# Designing a minibinder for a whitefly DNA-binding protein

The target is the mitochondrial single-stranded DNA-binding protein of Bemisia tabaci.

Target sequence: MFSQTVYNLISKGRPCFRNQFVRSFCSPVGSNVEKSINEVRLLGRVGAEPEKRGSEEHPVVTFQLATDTSYRNSAGEITQKTEWHRIAVFRPKLRDTVYDYLQKGKRVYVAGRISYGSMTTESGSTVNLCSIIADDIIFLHS

Starting binder: PSLEEVFAANRRRRQNERKREFEDLVWAIMAAREFGDPSEPYERRYEEAIERFWDEVIPENYPIAREWERENGLA

This is the structural model for those sequences.
């Protein structure tokens, strides 16, 4: 079920809308750009077959990558936590290779960067398409 | 399955289809920007899809949304 009140309010709450409470938030874009670092490295297993998303003119291939982390809980027991990462592949040759050959369960190394896309959903919530944009993928043996 | 279960399943399916449509537009925007292509056509389609969804699905929230739009200078 969608929250229609929130849906409509969020569709009108694009970044500039929120500035009714923060006047300076819509400042002109500055010309100065500092260098930054946005790098992610993941080693894990593919959770499902890759999907082709986007449009025919501007496609992306996506898949879920599982990584496991072990930690000690409050009772002193070693516990495992699986985290799922959305991997997006835009580079045409890598994208096509992933779509054609990558399979569920395969082990891969992914080097890329974090990207945050946000859009208003039909329920009025902000959709965060937090994903790792892959610059390179090394296909490992299973 | 009961009629209620069928109606609920159809409602969830339609909701998931619309969510996927919106997500694909966001993906296309990201892909276009990645290669320096115009993303505006996808942004426009996204805005049109939101308006269509609002008009088709839940008119009972229309008075609240119009009040909000009026207060924020959008209508």
């Amino acid at each position: 079920m969608f929250s229609q009140t929130v849906y409509n309010l969020i569709s009108k709450g694009r970044p500039c809308f929120r500035n009714q409470f923060v006047r300076s938030f819509c400042s002109p874009v500055g010309s100065n750009v500092e260098k930054s670092i946005n790098e992610v490295r993941l080693l894990g297993r593919v959770g499902a077959e890759p999907e082709k998303r986007g449009s025919e003119e501007h496609p992306v291939v996506t898949f879920q990558l599982a990584t496991d982390t072990s930690y000690r809980n409050s009772a002193g027991e070693i516990t495992q936590k699986t985290e799922w990462h959305r991997i997006a592949v835009f580079r045409p040759k890598l994208r096509d290779t992933v779509y054609d050959y990558l399979q569920k369960g395969k082990r891969v190394y992914v080097a890329g960067r974090i990207s945050y896309g946000s859009m208003t959903t039909e329920s009025g919530s902000t959709v965060n398409l937090c994903s790792i944009i892959a610059d390179d993928i090394i296909f490992l043996h299973s | 399955p009961s009629l209620e279960e069928v109606f609920a399943a159809n409602r969830r399916r339609r909701q998931n289809e619309r969510k996927r449509e919106f997500e694909d537009l966001v993906w296309a925007i990201m892909a276009a920007r990645e290669f320096g292509d115009p993303s505006e056509p996808y942004e426009r389609r996204y805005e049109e899809a939101i308006e269509r969804f609002w008009d088709e699905v839940i008119p009972e929230n229309y008075p609240i949304a119009r009040e909000w739009e009026r207060e924020n200078g959008l209508a």

Every structure and effect described here is a computed prediction, not a measurement.

## The binder's first helix

Problem. The first candidate has leucine in place of both Trp27 and Phe35. The tryptophan lies against the target's Arg53, Val60, Thr62, Arg86, Ala88 and Phe90, the phenylalanine against its Phe90 and Pro92. True or false: it is predicted to outperform its parent, the starting binder.

Solution. False, the two tie, and the parent stays. Leu27 keeps only the target's Arg53 and Val60, and Leu35 only its Pro92. The binder shifts and brings Ile58 against the target's Arg14, perhaps offsetting the losses.

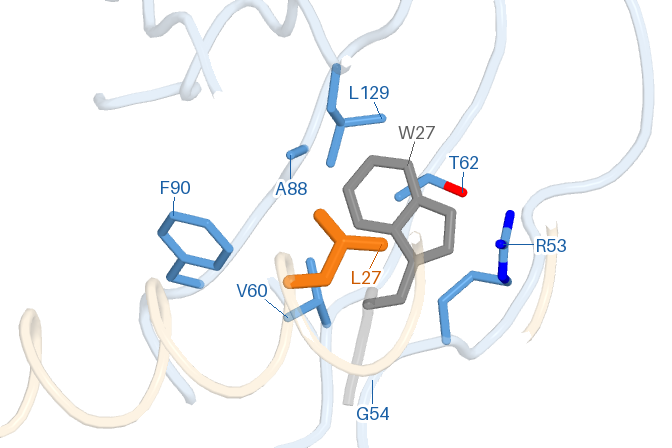
Leucine in place of Trp27 near the target's Arg53, Val60 and Phe90, with the old side chain gray, the new one orange and target residues blue. These views use one predicted model apiece and draw its polar contacts as dashes; the text follows the consensus of the predictions, so the two can differ.

Problem. Take leucine in place of Phe7, which has no steady target contact, and alanine in place of Phe35. True or false: predicted binding weakens.

Solution. False, it strengthens, and this becomes the parent. The binder repositions, with Ala35 grazing the target's His58 and Leu7 making no lasting contact. Less bulk may allow a better fit, but neither mutation can be credited alone.

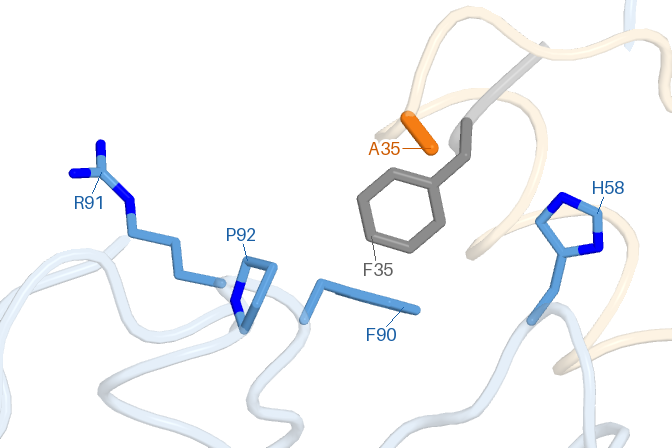
Alanine in place of Phe35, with the target's His58, Phe90 and Pro92.

## The second helix and the contacts near His58

Problem. The second helix receives tyrosine in place of Phe53, now clear of the target, and leucine in place of Glu69, which touches the target's Tyr7. Is this a predicted improvement or regression?

Solution. Neither, so the parent stays. Both new residues lack steady contacts, while the binder's Ile58 picks up the target's Leu9, possibly an even trade.

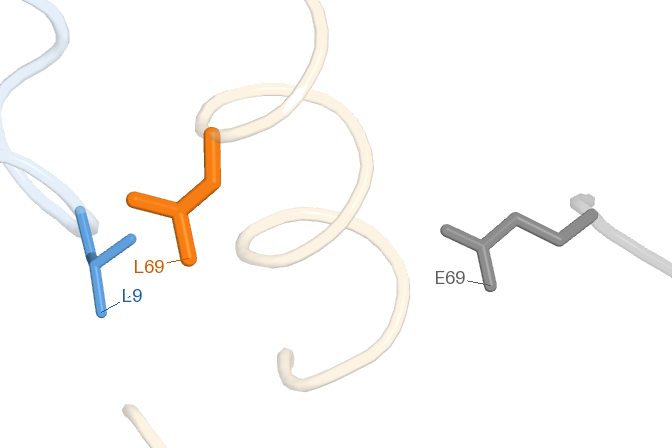
Leucine in place of Glu69 near the target's Leu9, with the old binder laid onto the new pose.

Problem. Consider threonine in place of Ala32, which rests on the target's His58, and glutamine in place of Asn61, which brushes its Val6 and Ile10. True or false: this candidate should beat the parent in predicted binding.

Solution. False, it underperforms and is dropped. Thr32 still meets the histidine, Gln61 holds no contact, and the binder moves. Branched threonine may crowd the site or suit the helix less well, though either mutation could be responsible.

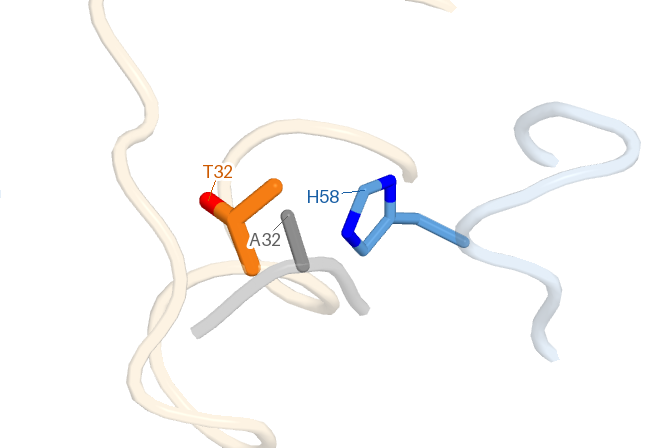
Threonine in place of Ala32, with the target's His58.

Problem. Try glutamine in place of Glu43, which has no regular target partner, and isoleucine in place of Tyr46, which leans on the target's Met119. True or false: the modelled binding gets weaker.

Solution. True, by a wide margin, and the parent stays. Neither new residue engages the target, and the binder shifts, bringing Trp54 to the target's Ile10. Losing the ring against methionine's sulfur-bearing side chain is a plausible cause.

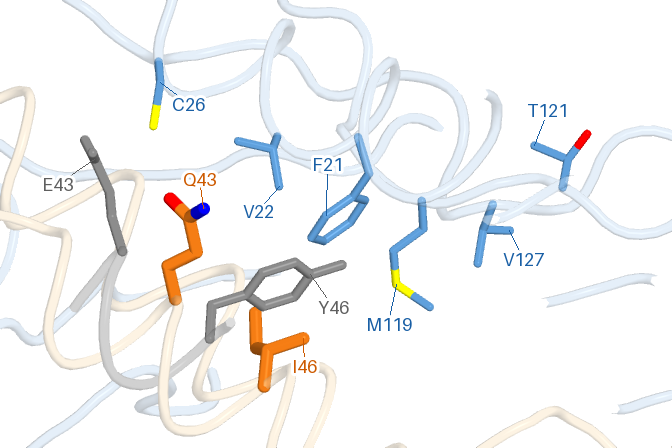
Isoleucine in place of Tyr46 and glutamine in place of Glu43, with the target's Phe21, Met119 and Val127.

Problem. This candidate has valine in place of the broadly packed Trp27 and glutamine in place of Arg33, which touches the target's Phe25. Does the prediction improve or regress?

Solution. It regresses sharply, and the pair is discarded. No reliable binding arrangement emerges. Leucine was tolerated at 27, so valine may be too short or too poor a helix former, or the arginine may matter.

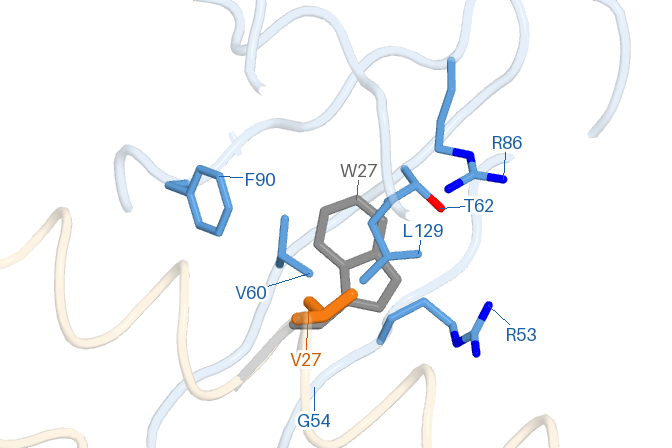
Valine in place of Trp27 near the target's Arg53, Val60 and Phe90, with the candidate laid onto the parent's pose.

Problem. The binder's Glu47 forms a salt bridge with the target's Arg18. True or false: alanine in place of Glu47 is expected to outperform the parent.

Solution. False, they tie, and the glutamate stays. Ala47 loses the contact, but the binder's Glu51 meets the target's Arg14. The bridge seems dispensable, perhaps because another acid finds an arginine.

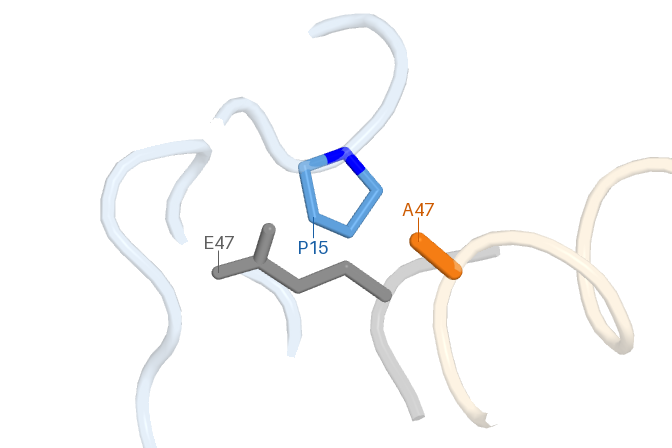
Alanine in place of Glu47 near the target's Pro15, with the old binder laid onto the new pose.

Problem. The binder's Ala65 sits against the target's Phe2. True or false: valine in place of Ala65 weakens predicted binding.

Solution. False; it barely shifts, and alanine is kept. Val65 meets the target's Tyr7 and Ile10 instead, and the binder's Glu43 reaches the target's Phe21. Swapping nonpolar partners apparently gains little.

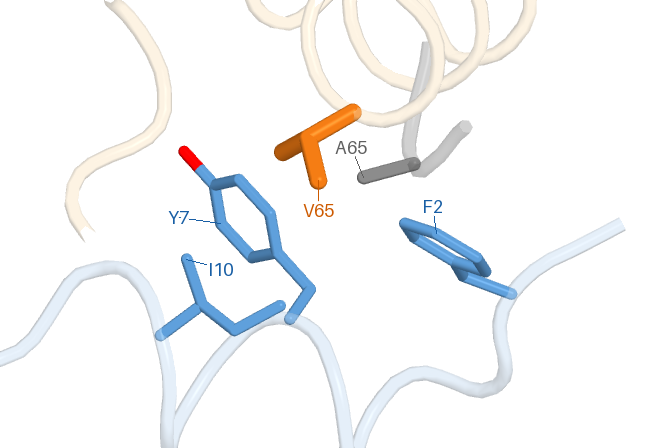
Valine in place of Ala65, with the target's Phe2, Tyr7 and Ile10.

Problem. Take threonine in place of Ala31, which touches the target's His58 and Phe90, and glutamine in place of Trp54, which touches its Arg14 and Ser123. Is the computed result an improvement or a regression?

Solution. A large regression, with no dependable pose, so the parent stays. Threonine may crowd the two rings, while glutamine gives up tryptophan's broad face. Either could explain it.

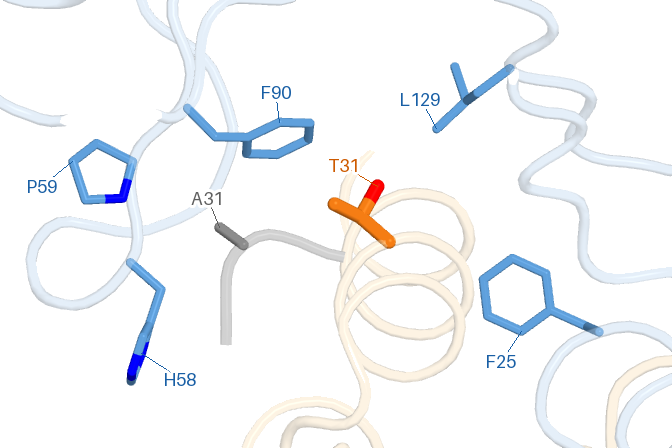
Threonine in place of Ala31 near the target's His58 and Phe90, with the candidate laid onto the parent's pose.

Problem. Now try asparagine in place of Ala31 and methionine in place of Glu69, which contacts the target's Tyr7. True or false: this is predicted to bind better than the parent.

Solution. False, it does far worse and is dropped. The complex cannot be modelled with confidence. Since position 69 tolerated leucine, suspicion falls on 31, where both larger, polar replacements accompany steep losses.

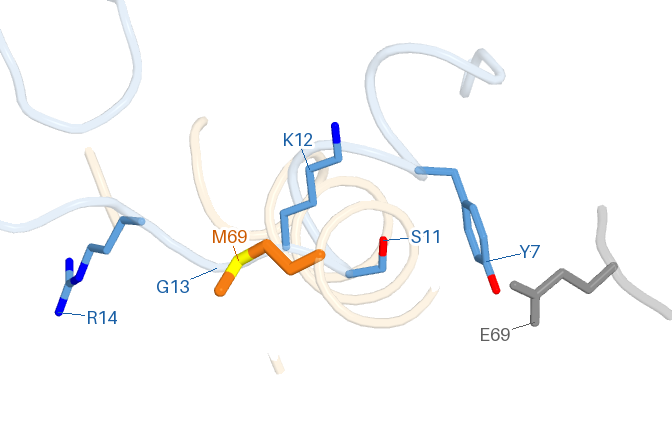
Methionine in place of Glu69 near the target's Tyr7 and Lys12, with the candidate laid onto the parent's pose.

## Around the target's Phe90 and Met119

Problem. The binder's Glu34 lies on the target's Phe90 and pairs with its Arg113. True or false: aspartate in place of Glu34 lowers predicted affinity.

Solution. True, and glutamate stays. Asp34 keeps both contacts, and the binder's Phe53 gains the target's Thr121, so the contacts do not explain the loss. Aspartate's shorter reach or lower helix propensity might.

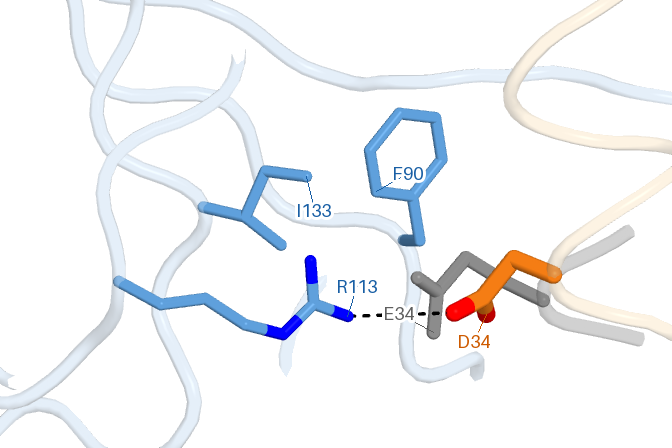
Aspartate in place of Glu34, with the target's Phe90, Arg113 and Ile133.

Problem. Consider phenylalanine in place of Tyr46, on the target's Met119, and leucine in place of Ile50, which has no stable contact. Should predicted binding improve or regress?

Solution. Neither; it is on par, and the parent stays. In a shifted pose, Phe46 keeps the methionine and adds the target's Val127, while Leu50 remains unengaged. The ring probably matters more than the hydroxyl.

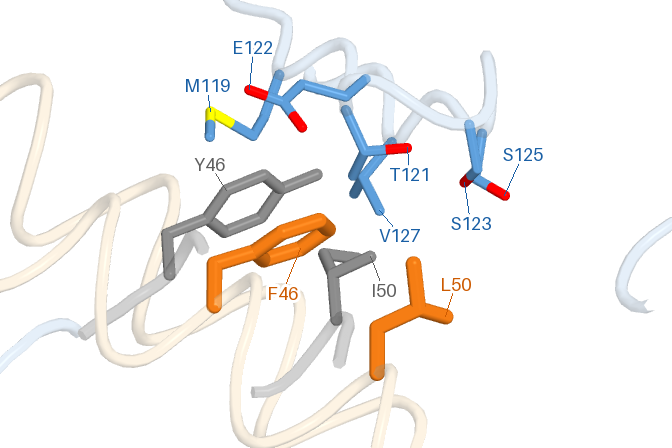
Phenylalanine in place of Tyr46 and leucine in place of Ile50, with the target's Met119, Thr121 and Val127.

Problem. The binder's Met30 rests on the target's Phe90. True or false: tyrosine in place of Met30 should surpass the parent in the prediction.

Solution. False, it falls behind and is dropped. Tyr30 keeps that contact and even hydrogen-bonds to the backbone of the target's Ser118. Flexible methionine may simply fit better than a rigid ring.

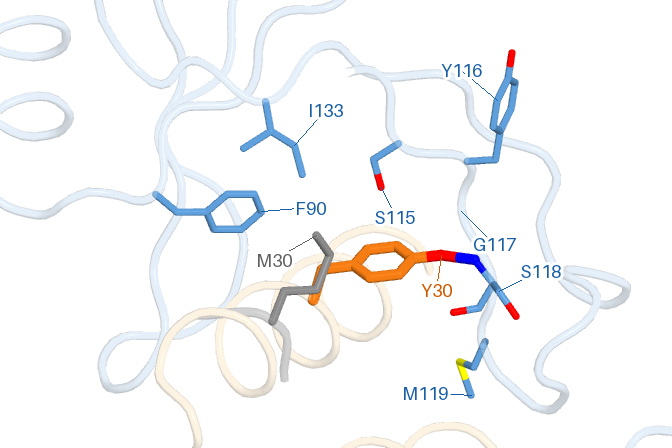
Tyrosine in place of Met30, with the target's Phe90, Ser118 and Met119.

## The target's N-terminal helix and the stretch from Met119 to Glu122

Problem. The binder's Arg66, late in the second helix, has no steady target contact. True or false: glutamate in place of Arg66 makes a weaker predicted binder.

Solution. False, it makes a stronger one, which becomes the parent. Glu66 reaches the target's Phe2. The binder's Leu3 also gains the target's Val6 and Leu9, and its Glu4 the same leucine. Removing arginine may help the target's N-terminal helix settle against the binder.

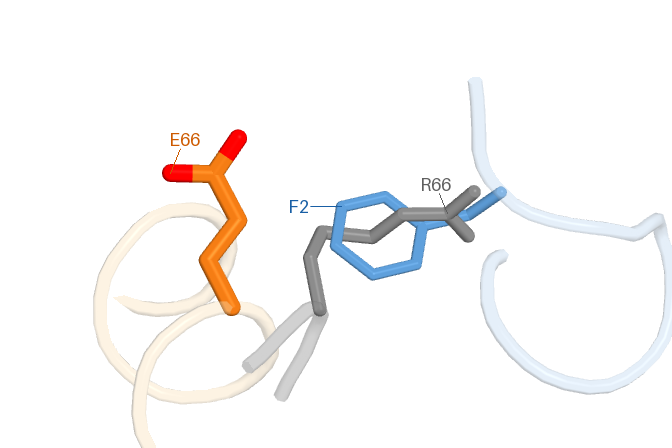
Glutamate in place of Arg66, with the target's Phe2.

Problem. Take arginine in place of Glu23, which forms a salt bridge with the target's Arg53, and phenylalanine in place of Tyr46, now touching its Phe21 and Met119. Is this a modelled improvement or regression?

Solution. A severe regression without a trustworthy pose, so the parent stays. Phe46 was tolerated earlier, which points to Arg23 turning an attraction into repulsion between positive charges.

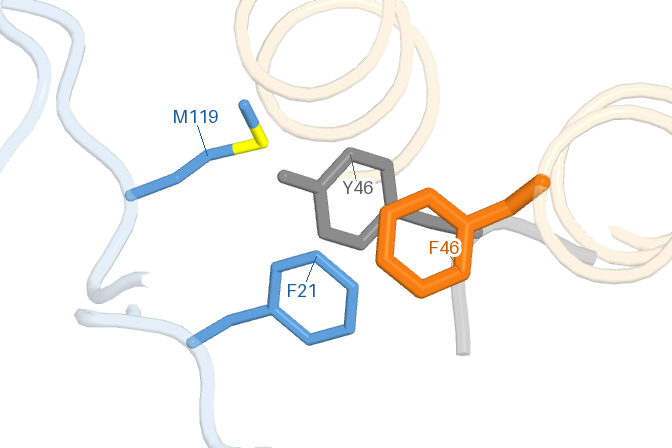
Phenylalanine in place of Tyr46 near the target's Phe21 and Met119, with the candidate laid onto the parent's pose.

Problem. True or false: isoleucine in place of Glu66, against the target's Phe2, is predicted to outdo the parent.

Solution. False, they tie, and glutamate stays. Ile66 keeps that contact. The binder's Trp54, Asn61 and Tyr62 gain the target's Ser11, Ile10 and Tyr7 respectively, while its Arg11 loses a hydrogen bond to the target's Leu9 backbone. Negative charge at 66 therefore seems unnecessary.

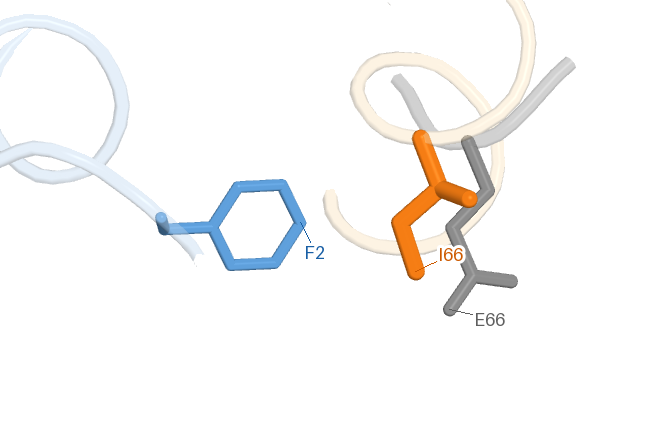
Isoleucine in place of Glu66, with the target's Phe2.

Problem. Try valine in place of Leu7, which now touches the target's Leu9 and Ile10, and glycine in place of Ala32, on its His58. True or false: expected binding weakens.

Solution. True, drastically, and the pair is dropped. No convincing pose is found. Both mutations trim nonpolar contacts and introduce poorer helix formers, so either may contribute.

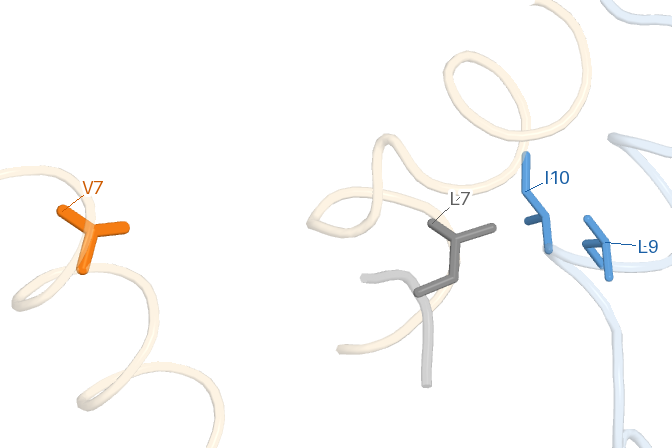
Valine in place of Leu7 near the target's Leu9 and Ile10, with the candidate laid onto the parent's pose.

Problem. This candidate has tyrosine in place of Gln15, a first-helix residue with no steady contact, and leucine in place of Glu69, now on the target's Phe2. Is it a predicted improvement or regression?

Solution. An improvement, and the new parent. Leu69 keeps its partner. Tyr15 lies along the target's Thr120, Thr121 and Glu122, hydrogen-bonding to the Thr120 backbone. The binder's Arg11 and Arg12 also gain the target's Glu122, and its Lys19 the target's Met119, though Arg11, Val26 and Trp54 each lose a contact. Tyrosine's reach and hydroxyl probably help, but it was never tried alone.

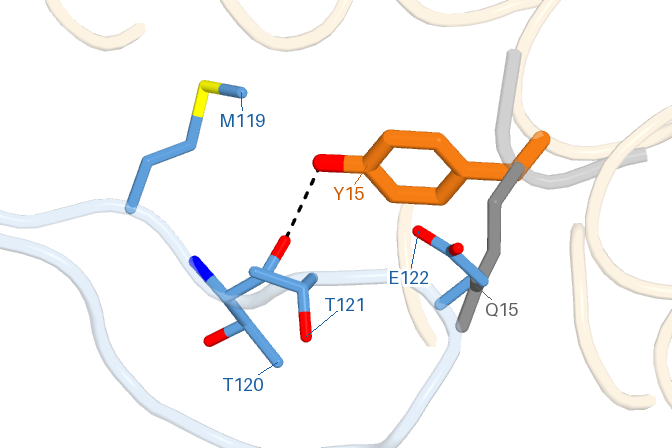
Tyrosine in place of Gln15, with the target's Met119, Thr120, Thr121 and Glu122.

Problem. Take aspartate in place of Pro38, in the loop between the helices, and tyrosine in place of Phe53. Neither original holds a target contact. True or false: this should beat the parent's predicted binding.

Solution. False, it does much worse and is dropped. Neither replacement engages the target, but the binder shifts. Its Val26 regains the target's Leu129, while Leu3 and Glu4 lose their packing on the target's N-terminal helix. Tyr53 was tolerated earlier, so rigid proline may be needed to position the helices.

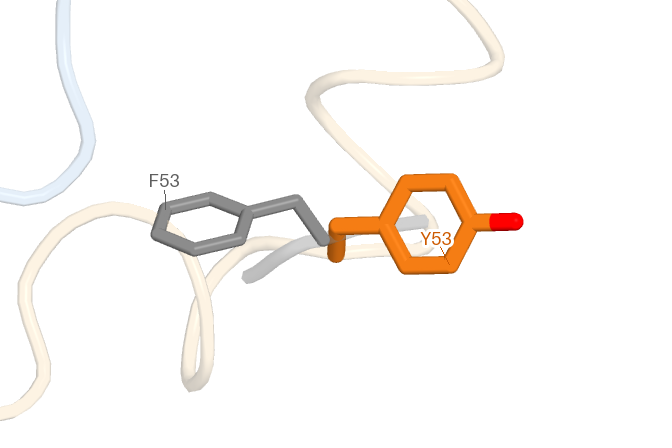
Tyrosine in place of Phe53, with no target residue close enough to be drawn.

## What this target wants

The best design carries Leu7, Tyr15, Ala35, Glu66 and Leu69. It is predicted to bind far better than the start, with a confidently modelled interface.

Final binder: PSLEEVLAANRRRRYNERKREFEDLVWAIMAAREAGDPSEPYERRYEEAIERFWDEVIPENYPIAEEWLRENGLA

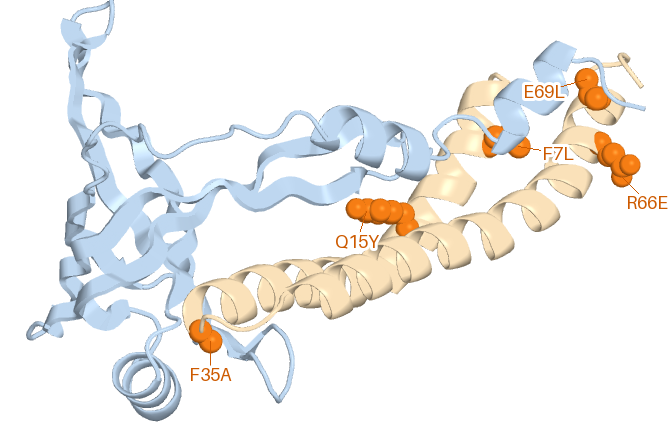
The final complex, with the target pale blue, the binder pale orange and side chains that differ from the start as orange spheres.

On the binder's first helix, the predictions favor a large hydrophobic residue at 27 over the target's strands, with methionine at 30 and alanines at 31 and 32 around the target's Phe90 and His58. They favor acids facing arginines: the binder's Glu23 and Asp24 at the target's Arg53, and its Glu34 at Arg113.

They also favor aromatic rings at binder positions 15 and 46, along the target's Met119 to Glu122, and keeping the binder's Trp54 over the target's Ser11 to Pro15. The binder's Leu3, Leu7, Tyr62, Ala65 and Leu69 give the target's N-terminal region nonpolar partners, while position 66 does better with glutamate or isoleucine than with arginine.

Single mutations argue against tyrosine at 30 and aspartate at 34. Paired mutations warn, less certainly, against positive charge at 23, valine at 7 or 27, larger polar residues at 31, threonine or glycine at 32, and losing Pro38 or the rings at 46 and 54.